Q: What are the two sequences?

A: The target is an NADH-flavin reductase from Betaproteobacteria, possibly just one domain: MVVGGAGSLEVAPGVQLVDTPEFPEQWKASALGAREALNLLRAETELNWTLLSPSAMLQPGQRTGQFRLGKDQLLVDAEGNSHISVEDYAVAMIDELEKGEHPRSRFTVGY

The starting binder is a nanobody: QVQLVESGGGPVEAGGSLRLSCAASGRTAFINRMAWFRQAPGKEREFLSVLVPLIDTTSIADSVKGRFTMSRDPAKITVYLQMNGLKPEDTAVYYCAADLNYGLGRSDDPAAYGDWGQGTQVTVSS

Backbone model:
Amino acid sequence: MVVGGAGSLEVAPGVQLVDTPEFPEQWKASALGAREALNLLRAETELNWTLLSPSAMLQPGQRTGQFRLGKDQLLVDAEGNSHISVEDYAVAMIDELEKGEHPRSRFTVGY
Amino acid sequence: QVQLVESGGGPVEAGGSLRLSCAASGRTAFINRMAWFRQAPGKEREFLSVLVPLIDTTSIADSVKGRFTMSRDPAKITVYLQMNGLKPEDTAVYYCAADLNYGLGRSDDPAAYGDWGQGTQVTVSS
Repeated sequence: MVVGGAGSLEVAPGVQLVDTPEFPEQWKASALGAREALNLLRAETELNWTLLSPSAMLQPGQRTGQFRLGKDQLLVDAEGNSHISVEDYAVAMIDELEKGEHPRSRFTVGY
Repeated sequence: QVQLVESGGGPVEAGGSLRLSCAASGRTAFINRMAWFRQAPGKEREFLSVLVPLIDTTSIADSVKGRFTMSRDPAKITVYLQMNGLKPEDTAVYYCAADLNYGLGRSDDPAAYGDWGQGTQVTVSS
């Protein structure tokens, strides 16, 4: 189980978050590194890997147990917020360790 | 970057209506959401409404719910704010804003929006 970044999630067909015009410069190097890590994992043929990308905003909040899962597209709520608490991100990670529903793939979590 | 141009402001009598428009140009394909804010003299910018084009949703601030409605022209990148039952307290500069950073902030926080229009004045007389 690998902690991923949000930068490789798509915001439109073929357009990743890190490649958008106003992506914050201070986060760009780490987001590009996380994208490269995912690219390396996708070439892996032997390890049973899973990677969980957060929403664009990952911040301390509350453990609610109420969230959505997605694949390669950035999750946004009805107001266009892309967010998940650190606590619920951890819940989603533990849920996957117990269920094994995303073998050799990346998934994402958001409200 | 997008360019935003508001129009439709002006003087109006109390109880009247106005429809504001905001035309977007430039890199409009990257717009995650568009919002209306207003700023009365001596006050901070107040969130009014947000539209998320991809899922065609809108949200309206409680303070103007039932009087203001946000919409868009599906054929172009233009959003509207329909304002009914106007009161002197609605006198402000009204701003259109766009977020191209895909939710890197709360919808009601002006800091979430990287592109702003110059604003249009609405003056409601009693």

Q: Where do they meet?

A: The modelled site is mostly target loops, including Val11, Thr20 to Pro24 and Val76 to Asn81, with helical Leu17 and Trp27 and strand residues Met57 and Ser82. Numbering is sequential along each chain, not by an antibody scheme. All structures and binding effects here come from computation rather than experiment.

Q: The binder's CDR3 Leu104 rests against target Pro24, Trp27, Ala56 and Met57. For leucine 104 to glycine, is predicted binding tighter, looser or the same?

A: Looser, and no reliable pose emerges. This design probably depends on leucine to cover that hydrophobic patch.

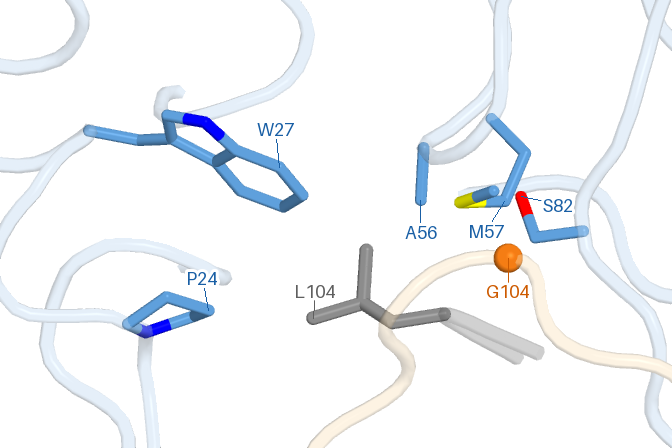
Leucine 104 to glycine, overlaid on the earlier pose near target Pro24, Trp27 and Met57, with the old side chain gray, the new orange and the target blue. Here and below, any dashes link polar atoms that lie close in one sampled model; the text counts only contacts that most of the models share.

Q: CDR2 Ser59 touches target Glu79. Is serine 59 to glycine a neutral change?

A: No, it is predicted to be detrimental, again with an uncertain pose. Losing that contact or loosening the backbone might be responsible.

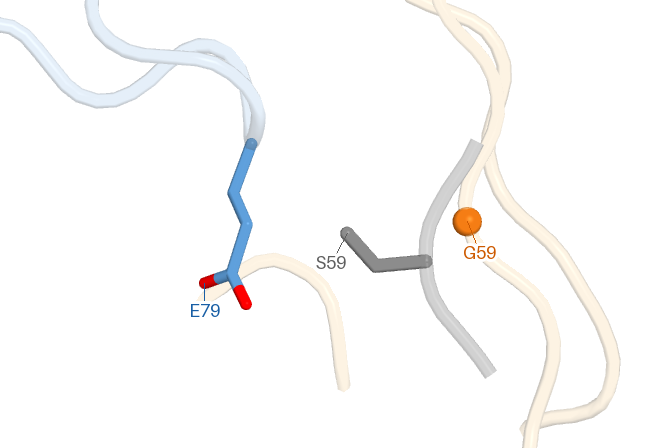
Serine 59 to glycine, beside target Glu79.

Q: CDR3 Gly103 only grazes target Met57 and Gly80 to Ser82. Briefly: glycine 103 to leucine and binding?

A: It greatly improves predicted binding, making this the best design so far. Leucine reaches target Phe23, Pro24, Trp27 and Ala56, probably burying nonpolar surface that glycine cannot.

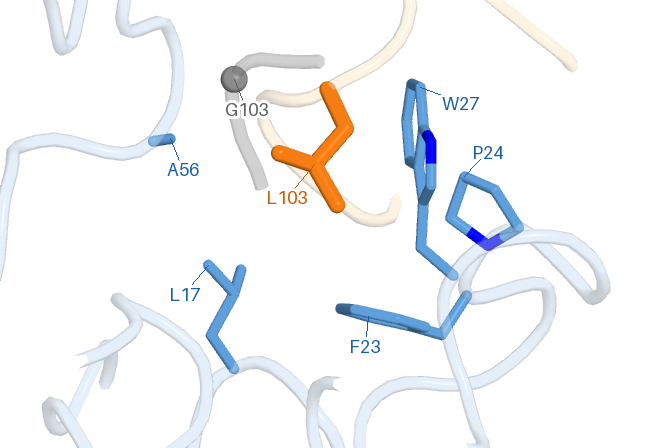
Glycine 103 to leucine, with the old binder overlaid on the new pose, near target Phe23, Pro24 and Trp27.

Q: Binder Asn32 touches target Val11, Asn101 hydrogen-bonds to Glu22's backbone, and Tyr102 contacts Val11, Leu74, Val76 and Ser82. Might asparagine 32 to arginine, asparagine 101 to tryptophan and tyrosine 102 to phenylalanine together bind more poorly?

A: Yes, poorer binding is expected. The pose shifts: arginine bonds to target Asn81, tryptophan takes the Val11 patch, and phenylalanine moves onto Phe23, which binder Leu103 loses. The rearrangement may be the cost, but no replacement can be singled out.

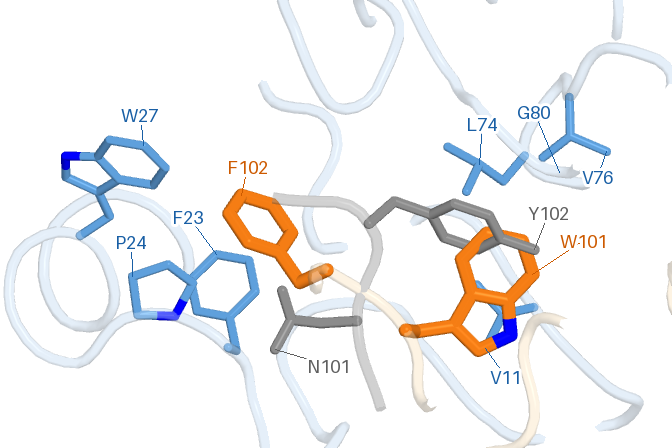
Asparagine 101 to tryptophan and tyrosine 102 to phenylalanine, near target Val11, Phe23, Trp27 and Leu74.

Q: CDR3 Gly105 brushes target Met57. What is the verdict on glycine 105 to serine?

A: Looser, by prediction. Serine adds little contact, while binder Arg106 loses its salt bridge to Glu79 and Tyr102 leaves Ser82, suggesting an indirect cost.

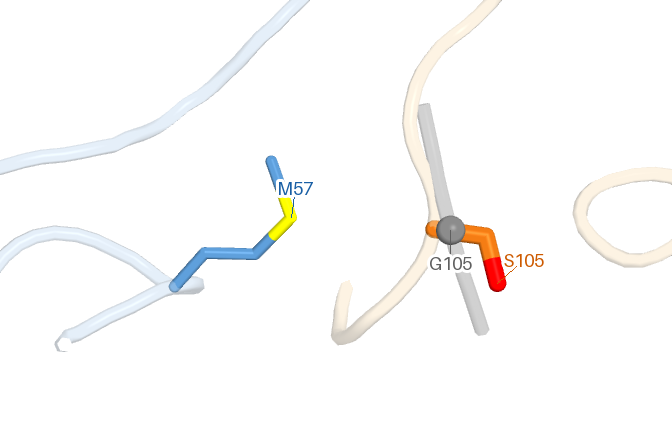
Glycine 105 to serine, beside target Met57.

Q: Binder Pro53 has no lasting contact, Leu103 covers the Phe23 patch, and Ser107 bonds to target Glu79 and Asn81. Are proline 53 to arginine, leucine 103 to phenylalanine and serine 107 to lysine jointly neutral?

A: No, they are predicted to be beneficial, and all carry forward. In a shifted pose, arginine bonds to target Val11's backbone, phenylalanine adds Leu17 and Met57, and lysine lies against Glu79. Fuller hydrophobic coverage may help, though the credit cannot be divided.

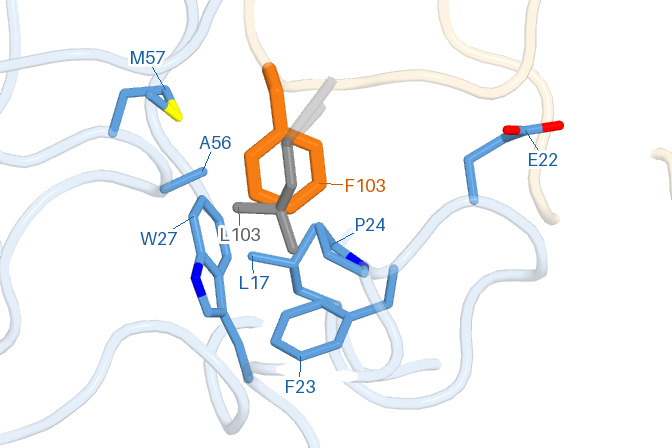
Leucine 103 to phenylalanine, among target Leu17, Phe23, Trp27 and Met57.

Q: Binder Val52 touches target Glu79 and Gly80, Leu104 now only Met57, and Ala111 nothing consistently. What do valine 52 to isoleucine, leucine 104 to glycine and alanine 111 to serine do together?

A: They improve modelled binding, giving the best design so far. Isoleucine adds target Ala78, Gly104's backbone bonds to Asn81, and serine stays clear. Removing Leu104 hurt earlier, but Phe103 now covers its original patch, probably making it dispensable.

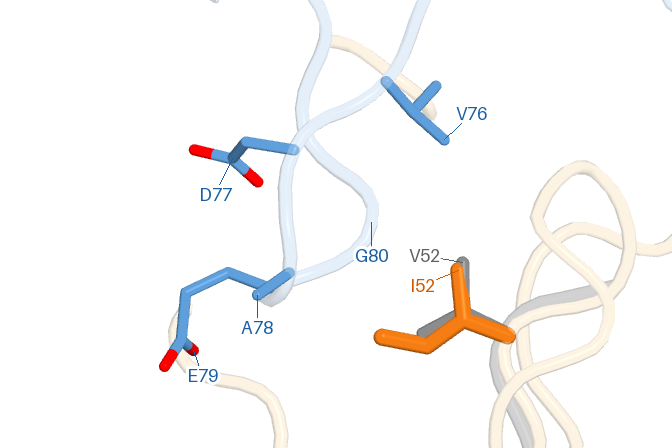
Valine 52 to isoleucine, beside target Ala78, Glu79 and Gly80.

Q: Binder Tyr102 contacts target Val11, Leu17 and Leu74, with a backbone hydrogen bond to Ser82. Might tyrosine 102 to glutamine bind more poorly?

A: Yes, much poorer binding is expected. Glutamine merely skims target Glu22, and binder Phe103 leaves Phe23 for Val11 and Leu74. The tyrosine ring seems both to fill its own patch and to position its neighbor.

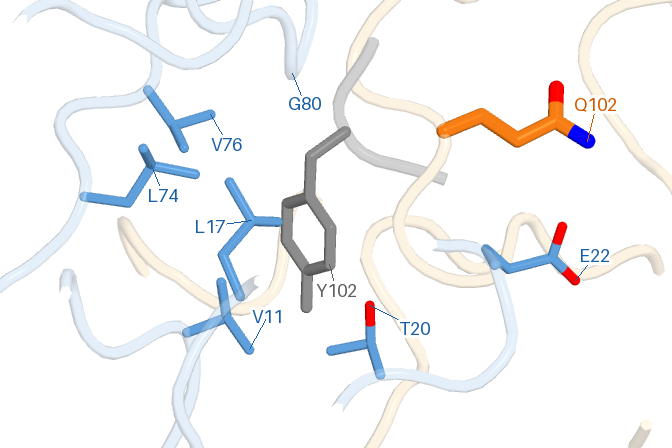
Tyrosine 102 to glutamine, near target Val11, Leu17, Glu22 and Leu74.

Q: Binder Phe30 covers target Val15, Thr20 and Pro21; Leu54 meets Val11, Gln73, Leu74 and Val76; Gly105's backbone bonds to Asn81. Your verdict on phenylalanine 30 to leucine, leucine 54 to glutamine and glycine 105 to arginine?

A: Looser in the model. Leucine retains only Pro21, glutamine keeps Val76 and bonds to Leu74's backbone, and arginine preserves the Asn81 bond. Reduced nonpolar contact is a plausible cause.

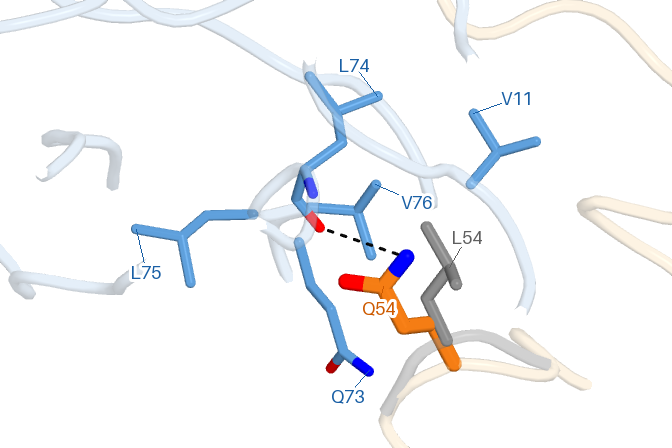
Leucine 54 to glutamine, near target Val11, Leu74 and Val76.

Q: With binder Phe30 still on those residues, is phenylalanine 30 to methionine neutral?

A: Yes, about neutral by prediction, and it is not kept. Methionine loses Pro21 but holds Val15 and Thr20, which apparently suffices.

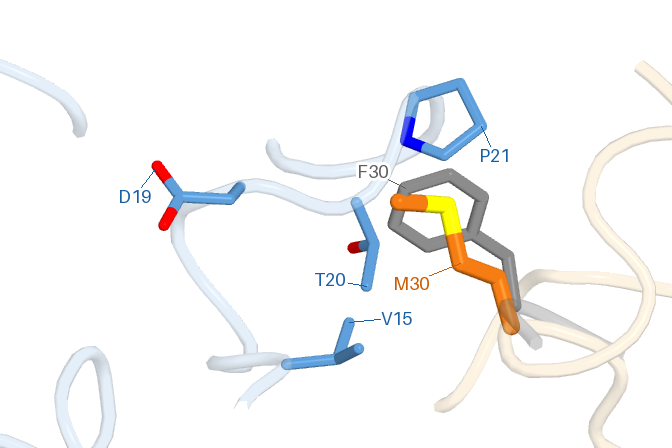
Phenylalanine 30 to methionine, near target Val15, Thr20 and Pro21.

Q: Binder Gly105 has its backbone bond to target Asn81. Briefly: glycine 105 to proline?

A: Essentially no predicted effect, so glycine stays. Proline, lacking an amide hydrogen, loses the bond, and binder Phe103 trades Leu17, Phe23 and Pro24 for Asn81 and His83. The contacts do not explain why this costs so little.

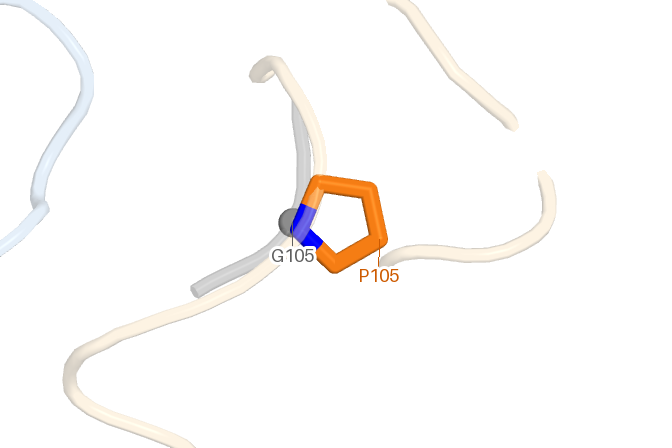
Glycine 105 to proline, with no target residue near enough to draw.

Q: Binder Tyr102 occupies the Val11 patch, and both following glycines bond to target Asn81. Might tyrosine 102 to aspartate, glycine 104 to histidine and glycine 105 to serine bind more poorly?

A: Yes, far poorer binding is expected. Both Asn81 bonds survive and histidine reaches Met57, but aspartate only grazes Gly80 and Asn81, and binder Phe103 loses Phe23. The resemblance to the glutamine mutant points toward the missing ring.

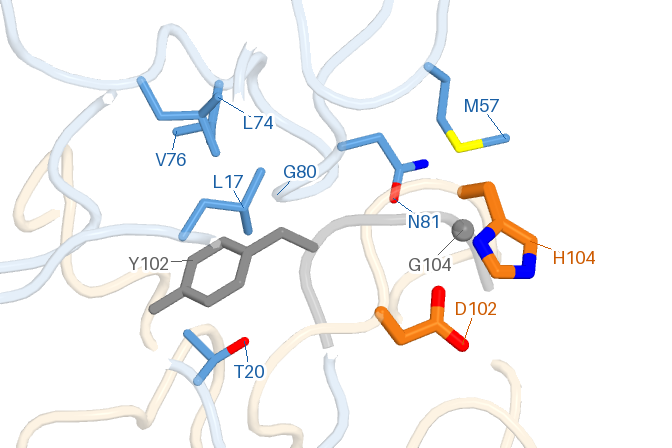
Tyrosine 102 to aspartate and glycine 104 to histidine, near target Leu17, Met57, Leu74 and Asn81.

Q: Binder Ile52 lies along target Ala78 to Gly80, Phe103 covers the Phe23 patch, and Arg106 skims Glu79. Tighter, looser or the same for isoleucine 52 to phenylalanine, phenylalanine 103 to tyrosine and arginine 106 to tyrosine?

A: Much looser, as computed. Phe52 loses Ala78, Tyr103 keeps the patch and adds Trp27, Tyr106 makes no stable contact, and binder Lys107 lets go of Glu79. That loss or a buried hydroxyl could matter, but neither is isolated.

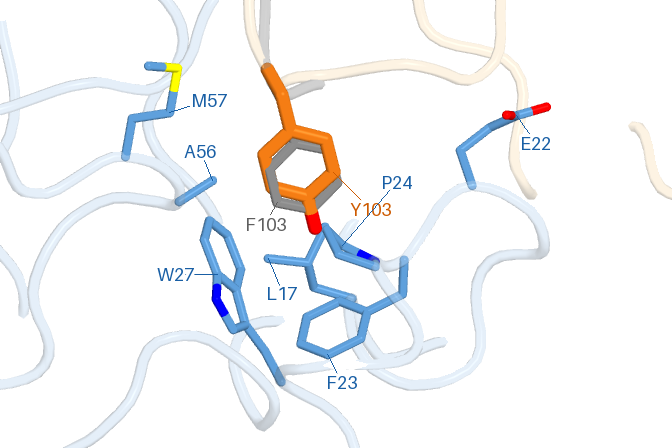
Phenylalanine 103 to tyrosine, among target Leu17, Phe23, Trp27 and Met57.

Q: Binder Phe103 contacts target Leu17, Phe23, Pro24, Ala56 and Met57. Is phenylalanine 103 to aspartate neutral?

A: No, it is predicted to be detrimental. Only Met57 remains in contact, and a short, charged side chain presumably suits this greasy surface poorly.

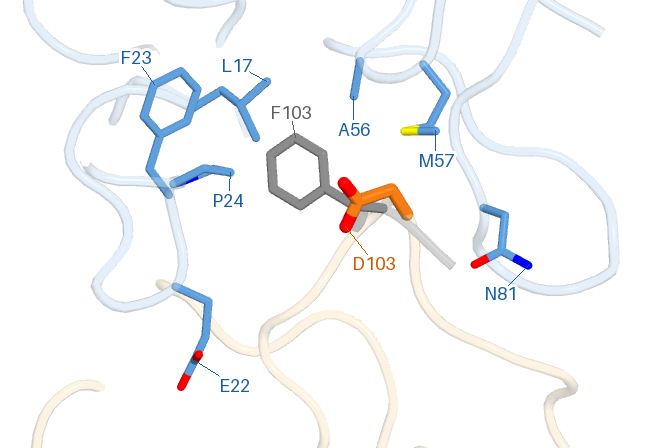
Phenylalanine 103 to aspartate, near target Leu17, Phe23 and Met57.

Q: Back at binder Gly105 and its bond to target Asn81, what does glycine 105 to asparagine do?

A: Little to predicted binding, so it is not adopted. The bond persists, as it needs only the backbone.

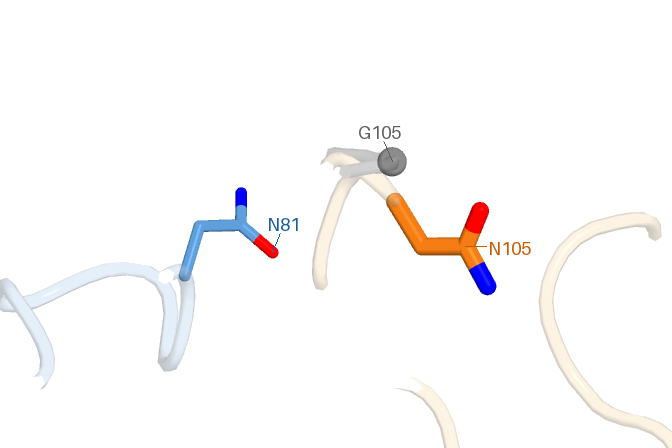
Glycine 105 to asparagine, beside target Asn81.

Q: Binder Arg53 bonds to target Val11, Leu100 touches Pro21, and Gly105 bonds to Asn81. Might arginine 53 to serine, leucine 100 to aspartate and glycine 105 to proline bind more poorly?

A: Yes, poorer binding is expected. Both bonds disappear, and aspartate sits against the like-charged target Glu22. Proline alone was tolerated, so the other two replacements are likelier causes.

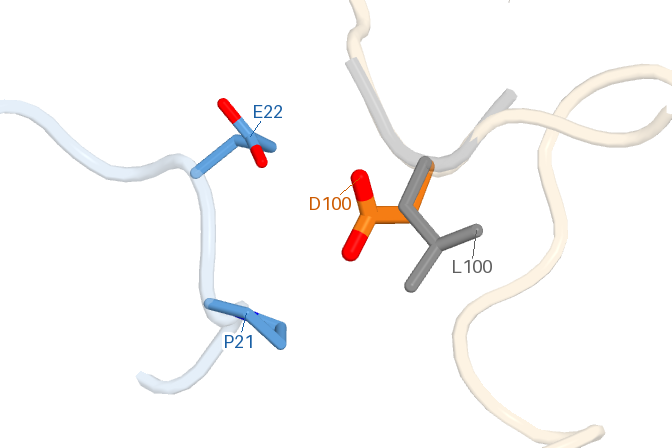
Leucine 100 to aspartate, beside target Pro21 and Glu22.

Q: Binder Gly104's backbone bonds to target Asn81. What is the verdict on glycine 104 to lysine?

A: Predicted to be tighter, and it is kept. The bond remains, while binder Asn32 gains contact with Gly80 and Arg33 bonds to Asn81. Those gains also accompanied the neutral asparagine mutant, so they do not clearly explain the benefit.

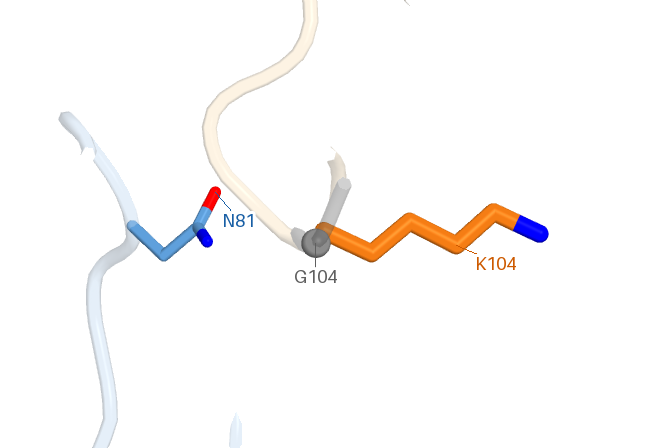
Glycine 104 to lysine, beside target Asn81.

Q: Which design is best overall?

A: That lysine mutant, confidently posed and predicted to bind far better than the start. It carries Ile52, Arg53, Phe103, Lys104, Lys107 and Ser111: QVQLVESGGGPVEAGGSLRLSCAASGRTAFINRMAWFRQAPGKEREFLSVLIRLIDTTSIADSVKGRFTMSRDPAKITVYLQMNGLKPEDTAVYYCAADLNYFKGRKDDPSAYGDWGQGTQVTVSS

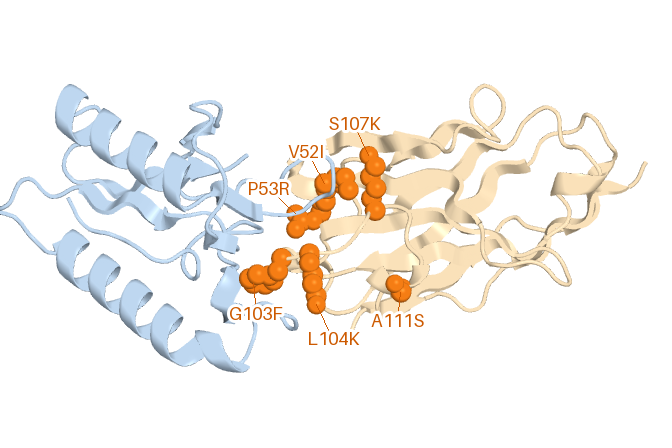
The final complex, with the target pale blue, the binder pale orange and side chains differing from the start as orange spheres.

Q: What does this target want from a binder?

A: The predictions favor two neighboring CDR3 anchors: tyrosine at 102 against target Val11, Leu17 and Leu74, and a large nonpolar residue at 103, with phenylalanine in the best design, against Phe23, Pro24 and Trp27. Hydrophobic side chains at binder positions 30, 54 and 100 appear to support them, alongside hydrogen bonds to the target's Glu79 to Asn81 loop and Val11 backbone.

Once binder position 103 is filled, 104 can do without leucine and lysine is favored, while 105 tolerates asparagine or proline without gain. The predictions argue against glutamine or aspartate at 102, aspartate at 103, glycine at 59 and, more tentatively, negative charge beside target Glu22.